# Nanobody variants against a CRM domain-containing protein from Nitrosomonas

Target: MLELDMALRRQLTASAHHLNPVVTIGKDGLAESIISELDRSLLKHELIKIKVLEGDRDQRTSLLEKICLSLNAAPIKQIGKILIIYRINPDKKNVETTALSISKSGFKPKRKPKPAQRMKKALPRK

Starting nanobody, numbered sequentially: EVQLVESGGGLVQPGGSLTLSCAASGFSISTYWMAWYRQAPGKKRELVAGVLSPGINGYMDSVKGRFTISRDNAKNSVYLQMNSLRAEDTAVYYCAADDLNKPYTEYWGQGTLVTVSS

Folding the sequences together gives this model.
């Protein structure tokens, strides 16, 4: 289960406010297909909402633990029937960050006399 | 009759190792999410490790790298290898099974005591 510092947790909670649930867990509970779907959603979005249709509050809390343990994700918040989880994907950020994709920017293909251009603020997270 | 029977608990020195075993009878574990929980005196029961399949398993942060959960569907058994044991690992350890196709159906063992003296 992933642990987060308080500053990041607060930021993620705020960012989750406008999200719609990407996965609904119904009467069949935590099937392997649901686990696989959650893994794919975390790889794509990192921060996701899950709607749980069945179970009481304690059962939903237990479900949140099982999900986060199985997927090495962080529990962010539980609000009624909504579970919010997070898992960073460093490879996605490294691949999708424009810092490494500048080879195709076309912005300035001819090298200026200062070829050691560095990009400001484009550093991926650690 | 459905049963989960834990074994392998005992008294061990800090830094030592133990292997817990959980034998299931009356059902096949092959479709179950299998897990180890623990409860220290005066504390809530907590999820320690869980396994669905060889590639889908997880550990609480405080035991990651020290504990290894494994399952052997042919022997209908689940194991917890505990290395580098610490005093805070002292607890009653419980095996649990959750049927992923019948939600909120759980089976529990009676527990096995692990004491790490320091």

All structures and changes in binding reported here are computed, not measured.

## N57→Y

The starting nanobody is the initial reference, and its CDR2 residue N57 grazes target L69 and S70. Upon N57→Y, the complex is predicted to form less readily, so the reference stands. No reliable binding geometry emerges, leaving the cause unclear.

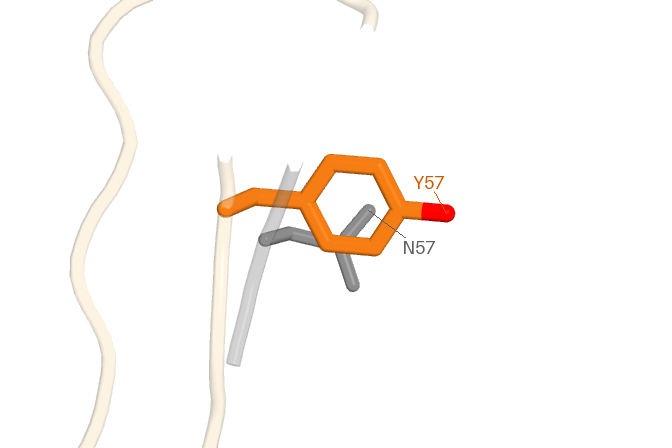
N57→Y, with the old side chain gray and the new one orange; target residues, blue in other close-ups, are too distant to be drawn. The close-ups each come from a single predicted structure, whose polar contacts are dashed; the discussion ignores those that don't recur across predictions.

## L52→H and Y59→F

In CDR2, L52 rests against target E32, and Y59 shares a backbone hydrogen bond with target M1. Taken together, L52→H and Y59→F appear to disfavor binding in the prediction and are dropped. The variant cannot be placed with confidence. Since phenylalanine could keep a backbone bond, the polar histidine is the likelier cause.

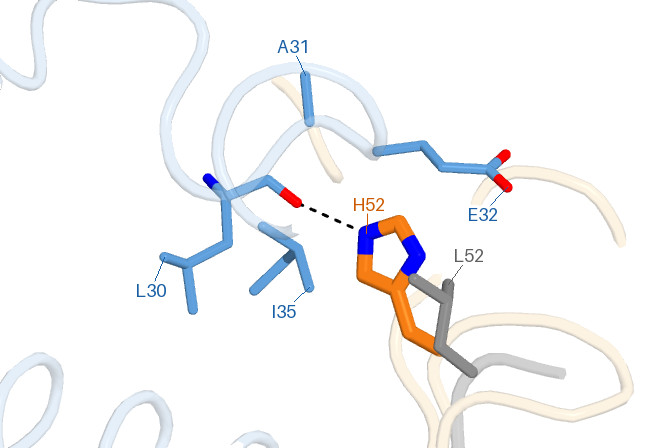
Binder L52→H beside target L30, A31, E32 and I35.

## L52→K, Y59→D and L100→K

The same CDR2 positions change alongside CDR3 residue L100, which contacts target L30. If the binder undergoes these substitutions, its complex is expected to form less readily, and the reference is kept. The new arrangement is uncertain, but charged side chains may suit these formerly uncharged contacts poorly.

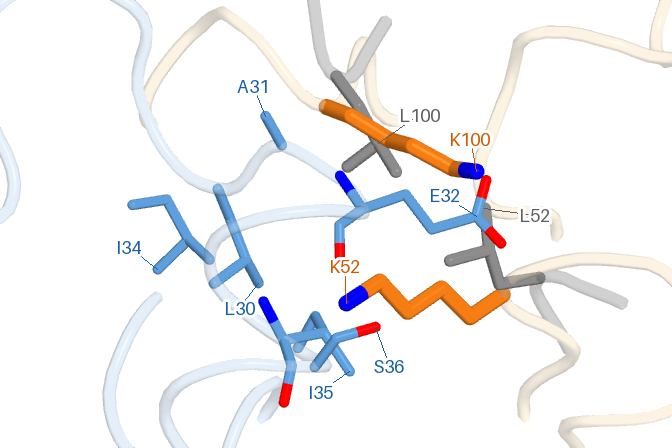
Binder L100→K and L52→K, overlaid on the reference pose, with target L30, E32 and I35.

## W33→S, Y59→Q and D98→S

CDR1 residue W33 lies against target K66 and L69 and hydrogen-bonds to S70. Binder Y59 bonds to target M1, and CDR3 residue D98 forms a salt bridge with target K66. Introduced into the binder, the substitutions compromise predicted affinity and are not retained. No dependable structure results, although losing both an aromatic surface and a complementary charge near target K66 is plausibly costly.

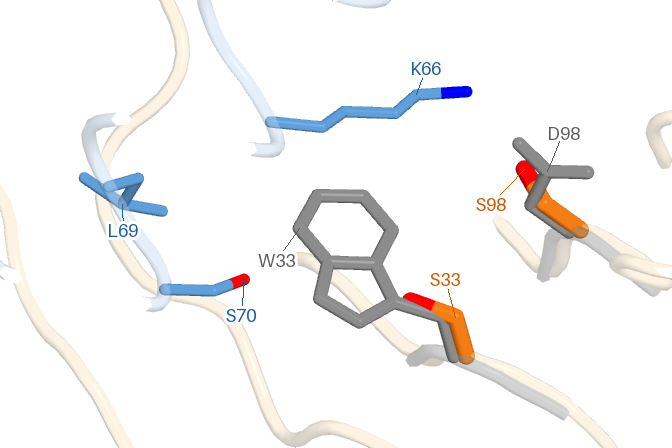
Binder W33→S and D98→S, overlaid on the reference pose, with target K66, L69 and S70.

## P103→L

CDR3 residue P103 makes only marginal contact with target K27. With P103→L, the predicted affinity rises, and this variant becomes the reference. The leucine settles against target G29 and L63, while framework M60 gains contact with target M1. The longer side chain probably buries nonpolar surface that proline cannot reach.

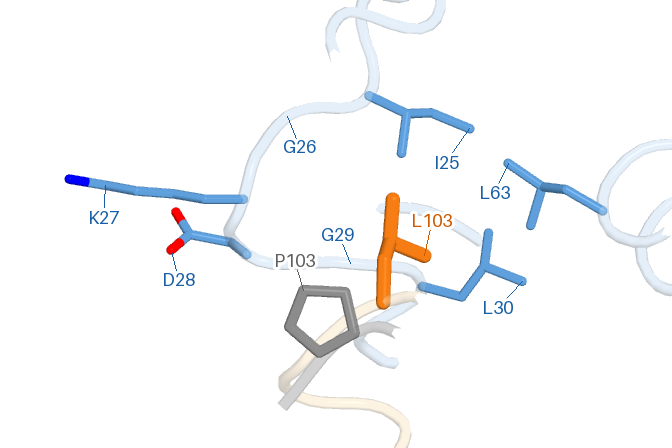
Binder P103→L among target I25, K27, G29 and L63.

## L103→S and Y104→N

Binder L103 meets target G29 and L63. Its neighbor Y104 lies along target E54, G55 and Q59, hydrogen-bonding to the E54 backbone. Upon L103→S and Y104→N, the modelled complex forms less readily, and the reference is unchanged. Its geometry is unresolved, but smaller polar residues would presumably cover less of this surface.

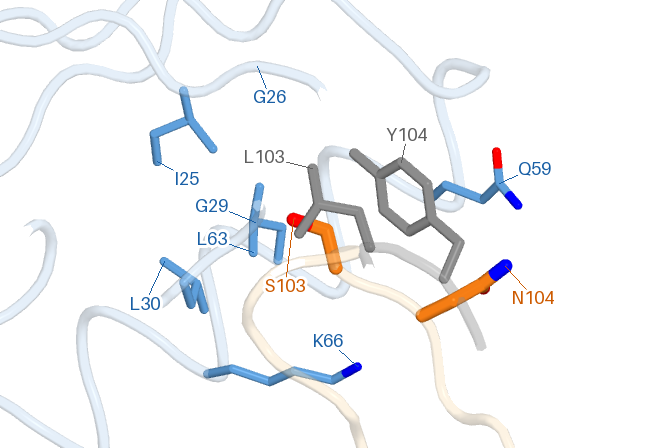
Binder L103→S and Y104→N, overlaid on the reference pose, with target I25, G29, Q59 and L63.

## P54→S, I56→R and Y104→F

In the reference CDR2, P54 has no steady partner and I56 contacts target S70, while CDR3 residue Y104 bonds to the target E54 backbone. Taken together, the substitutions are predicted to favor binding strongly, and all enter the reference.

Binder R56 forms a salt bridge with target D39, hydrogen-bonds to the S70 backbone and leans on L71, although it also approaches the target's like-charged R87. Binder S54 skims target E32, and F104 keeps the ring's contacts without the hydrogen bond. Elsewhere, binder L52 trades target I35 for S70, while binder W33 and D98 lose packing against target L69 and K66, respectively. The arginine's new bonds offer a plausible explanation, but no single substitution can be credited.

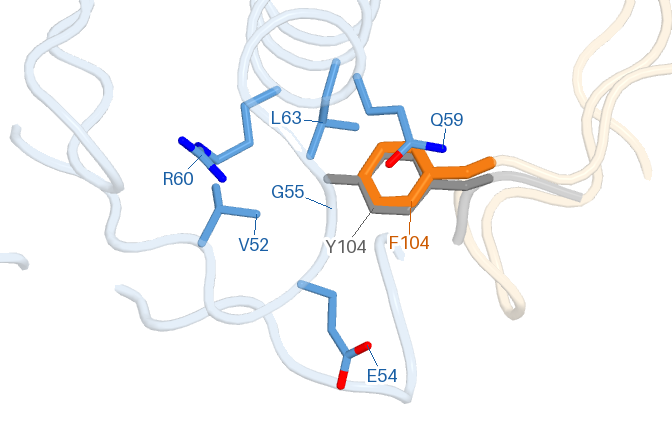
Binder Y104→F against target E54, G55, Q59 and L63.

## L103→V

Binder L103 still contacts target G29 and L63. If the binder undergoes L103→V, its complex is predicted to form less readily, so leucine stays. Valine rests against target K27 instead. Both side chains are hydrophobic, which suggests that reach matters here as well as nonpolar character.

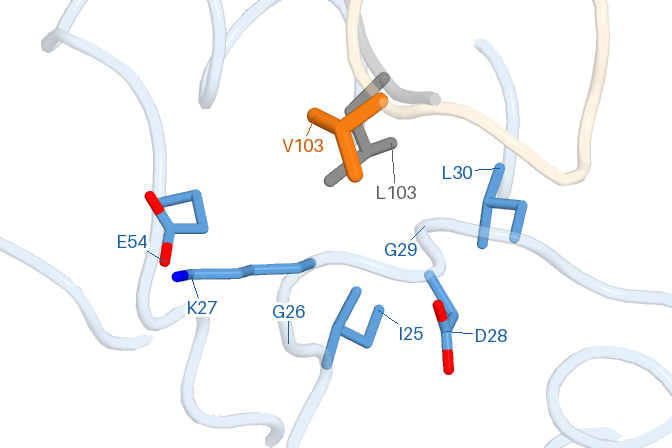
Binder L103→V near target I25, K27 and G29.

## G50→Y and N101→S

CDR2 residue G50 lightly contacts target L69, and CDR3 residue N101 brushes the target loop from K27 to A31. Introduced together, G50→Y and N101→S severely compromise the computed affinity and are discarded. The complex has no trustworthy geometry. Tyrosine may crowd a space that accommodates glycine, though the serine could also contribute.

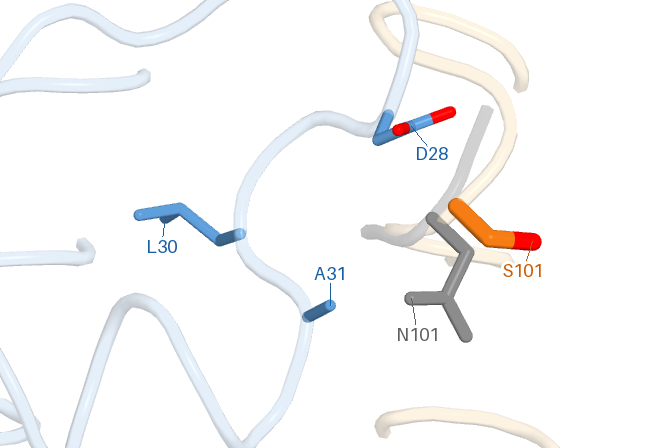
Binder N101→S beside target D28, L30 and A31.

## N57→T and L100→M

Binder N57 now lacks a steady contact, whereas L100 sits against target L30 and shares a backbone hydrogen bond with it. With N57→T and L100→M, the predicted affinity rises, and both join the reference.

Binder M100 keeps those interactions and adds a backbone bond to target A31, while T57 just reaches target S70. Binder L52, D98 and L103 gain packing against target I35, K66 and I25, respectively, although binder E106 loses its salt bridge to target K66. Flexible methionine may help CDR3 seat itself, but its effect is not separable from the threonine's.

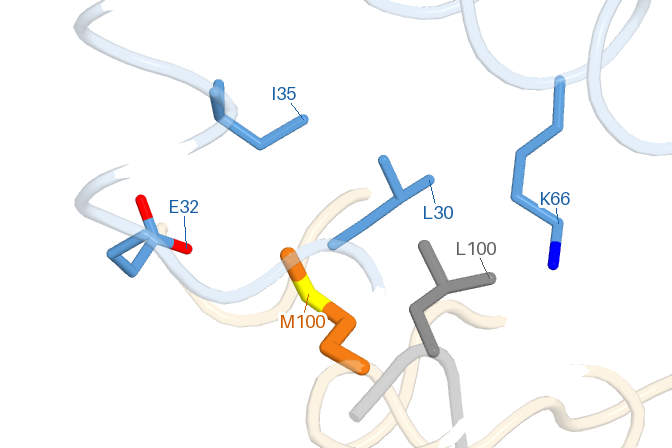
Binder L100→M among target L30, E32, I35 and K66.

## L52→H, Y59→R and K102→L

Binder L52 contacts target I35 and S70, Y59 bonds to target M1, and CDR3 residue K102 grazes target K27 through G29. Upon these substitutions, the complex is predicted to form far less readily, and none is kept.

The binder shifts position. Its H52 hydrogen-bonds to the target L30 backbone, and its L102 engages target L30 and K66. However, hydrogen bonds from binder positions 56, 59 and 64 to target S70, M1 and N72 disappear. These losses may outweigh the new contacts.

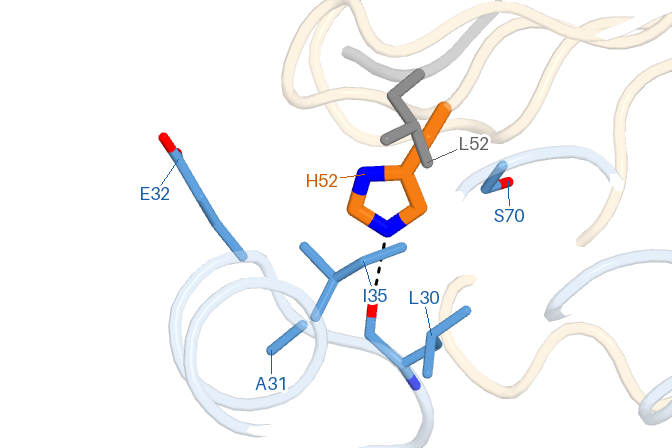
Binder L52→H among target L30, E32, I35 and S70.

## S54→D and F104→L

Binder S54 skims target E32, while F104 covers target E54, G55 and Q59. Taken as a pair, S54→D and F104→L are predicted to disfavor binding strongly, and the reference stands. The aspartate finds no steady partner, and the leucine retains only target Q59. Binder R56 loses its interactions with target S70 and L71, and binder L52 leaves target I35. Repulsion from target E32 may compound the loss of the ring.

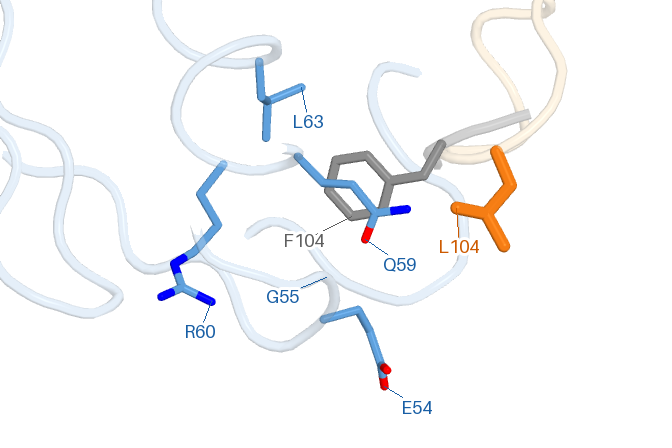
Binder F104→L, in the double variant, near target E54, G55 and Q59.

## G50→I, G58→E and F104→E

CDR2 glycines 50 and 58 both lie at the edge of contact with target L69, and binder F104 spans target E54, G55 and Q59. If the binder undergoes these substitutions, its complex is expected to form far less readily, so they are set aside. No reliable placement emerges. Bulk in place of the glycines and charge in place of the ring are both possible causes.

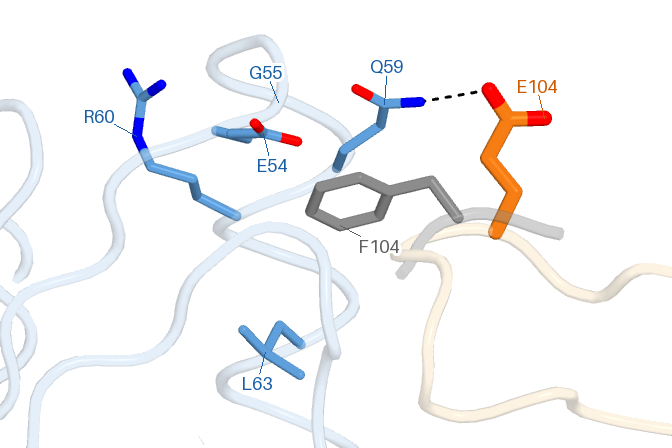
Binder F104→E near target E54, G55, Q59 and R60.

## W33→E and S54→R

Binder W33 rests against target K66 and hydrogen-bonds to S70, while binder S54 sits near target E32. Introduced into the binder, W33→E and S54→R give a much poorer predicted affinity and are not adopted. The contacts cannot be assigned confidently. Each new charge could complement a target neighbor, but any such attraction may be too little to replace tryptophan's packing and hydrogen bond.

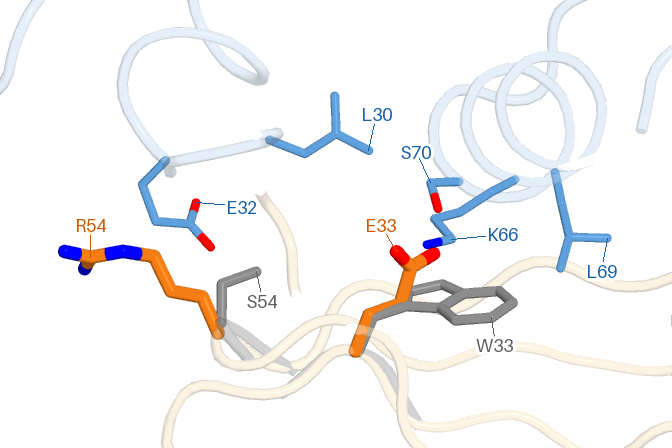
Binder W33→E and S54→R, overlaid on the reference pose, with target E32, K66, L69 and S70.

## F104→L

Here only binder F104, which covers target E54, G55 and Q59, changes. With F104→L, the predicted affinity falls, and phenylalanine stays. Leucine scarcely reaches target Q59, and binder M60 loses contact with target M1 and L69. A broad, flat ring probably fits this patch better. The decline is smaller than when S54→D is also present, suggesting that the aspartate carries its own cost.

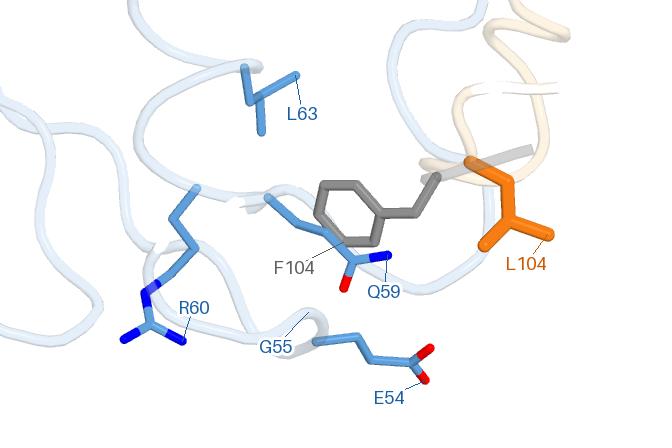
Binder F104→L alone, near target E54, G55 and Q59.

## The highest-ranked design

The last reference carries P54→S, I56→R, N57→T, L100→M, P103→L and Y104→F. It is predicted to bind far better than the starting nanobody, with a confidently modelled interface.

Final sequence: EVQLVESGGGLVQPGGSLTLSCAASGFSISTYWMAWYRQAPGKKRELVAGVLSSGRTGYMDSVKGRFTISRDNAKNSVYLQMNSLRAEDTAVYYCAADDMNKLFTEYWGQGTLVTVSS

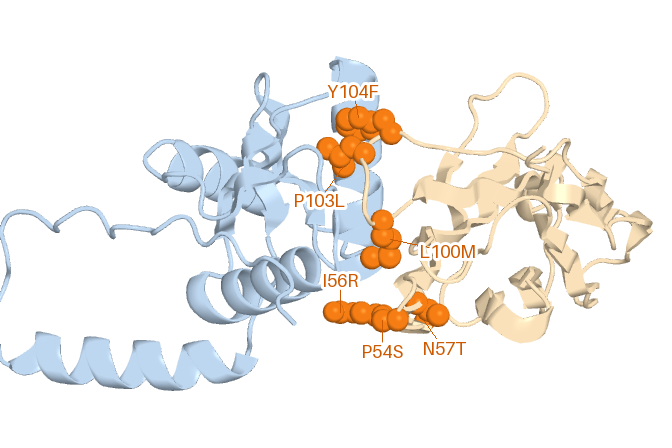
The final complex, with the target pale blue, the binder pale orange and side chains that differ from the start as orange spheres.

## What the predictions favor

In CDR3, the predictions favor substantial nonpolar side chains: methionine at 100 against target L30, leucine at 103 reaching target I25, G29 and L63, and an aromatic ring at 104 over target E54, G55 and Q59. Single substitutions support the preferences at 103 and 104.

Most other preferences rest on combined substitutions and modelled contacts. Binder W33 and an acidic D98 hold target K66, arginine at 56 pairs with target D39, and leucine at 52 meets target I35. The binder's Y59 backbone bonds to target M1, while framework L47 and M60 cover target L69.

Variants fare worse with shorter side chains at 103, nonaromatic residues at 33 or 104, or tyrosine at 57. Combinations that add bulk at 50, histidine or lysine at 52, or either charge at 54 are likewise disfavored.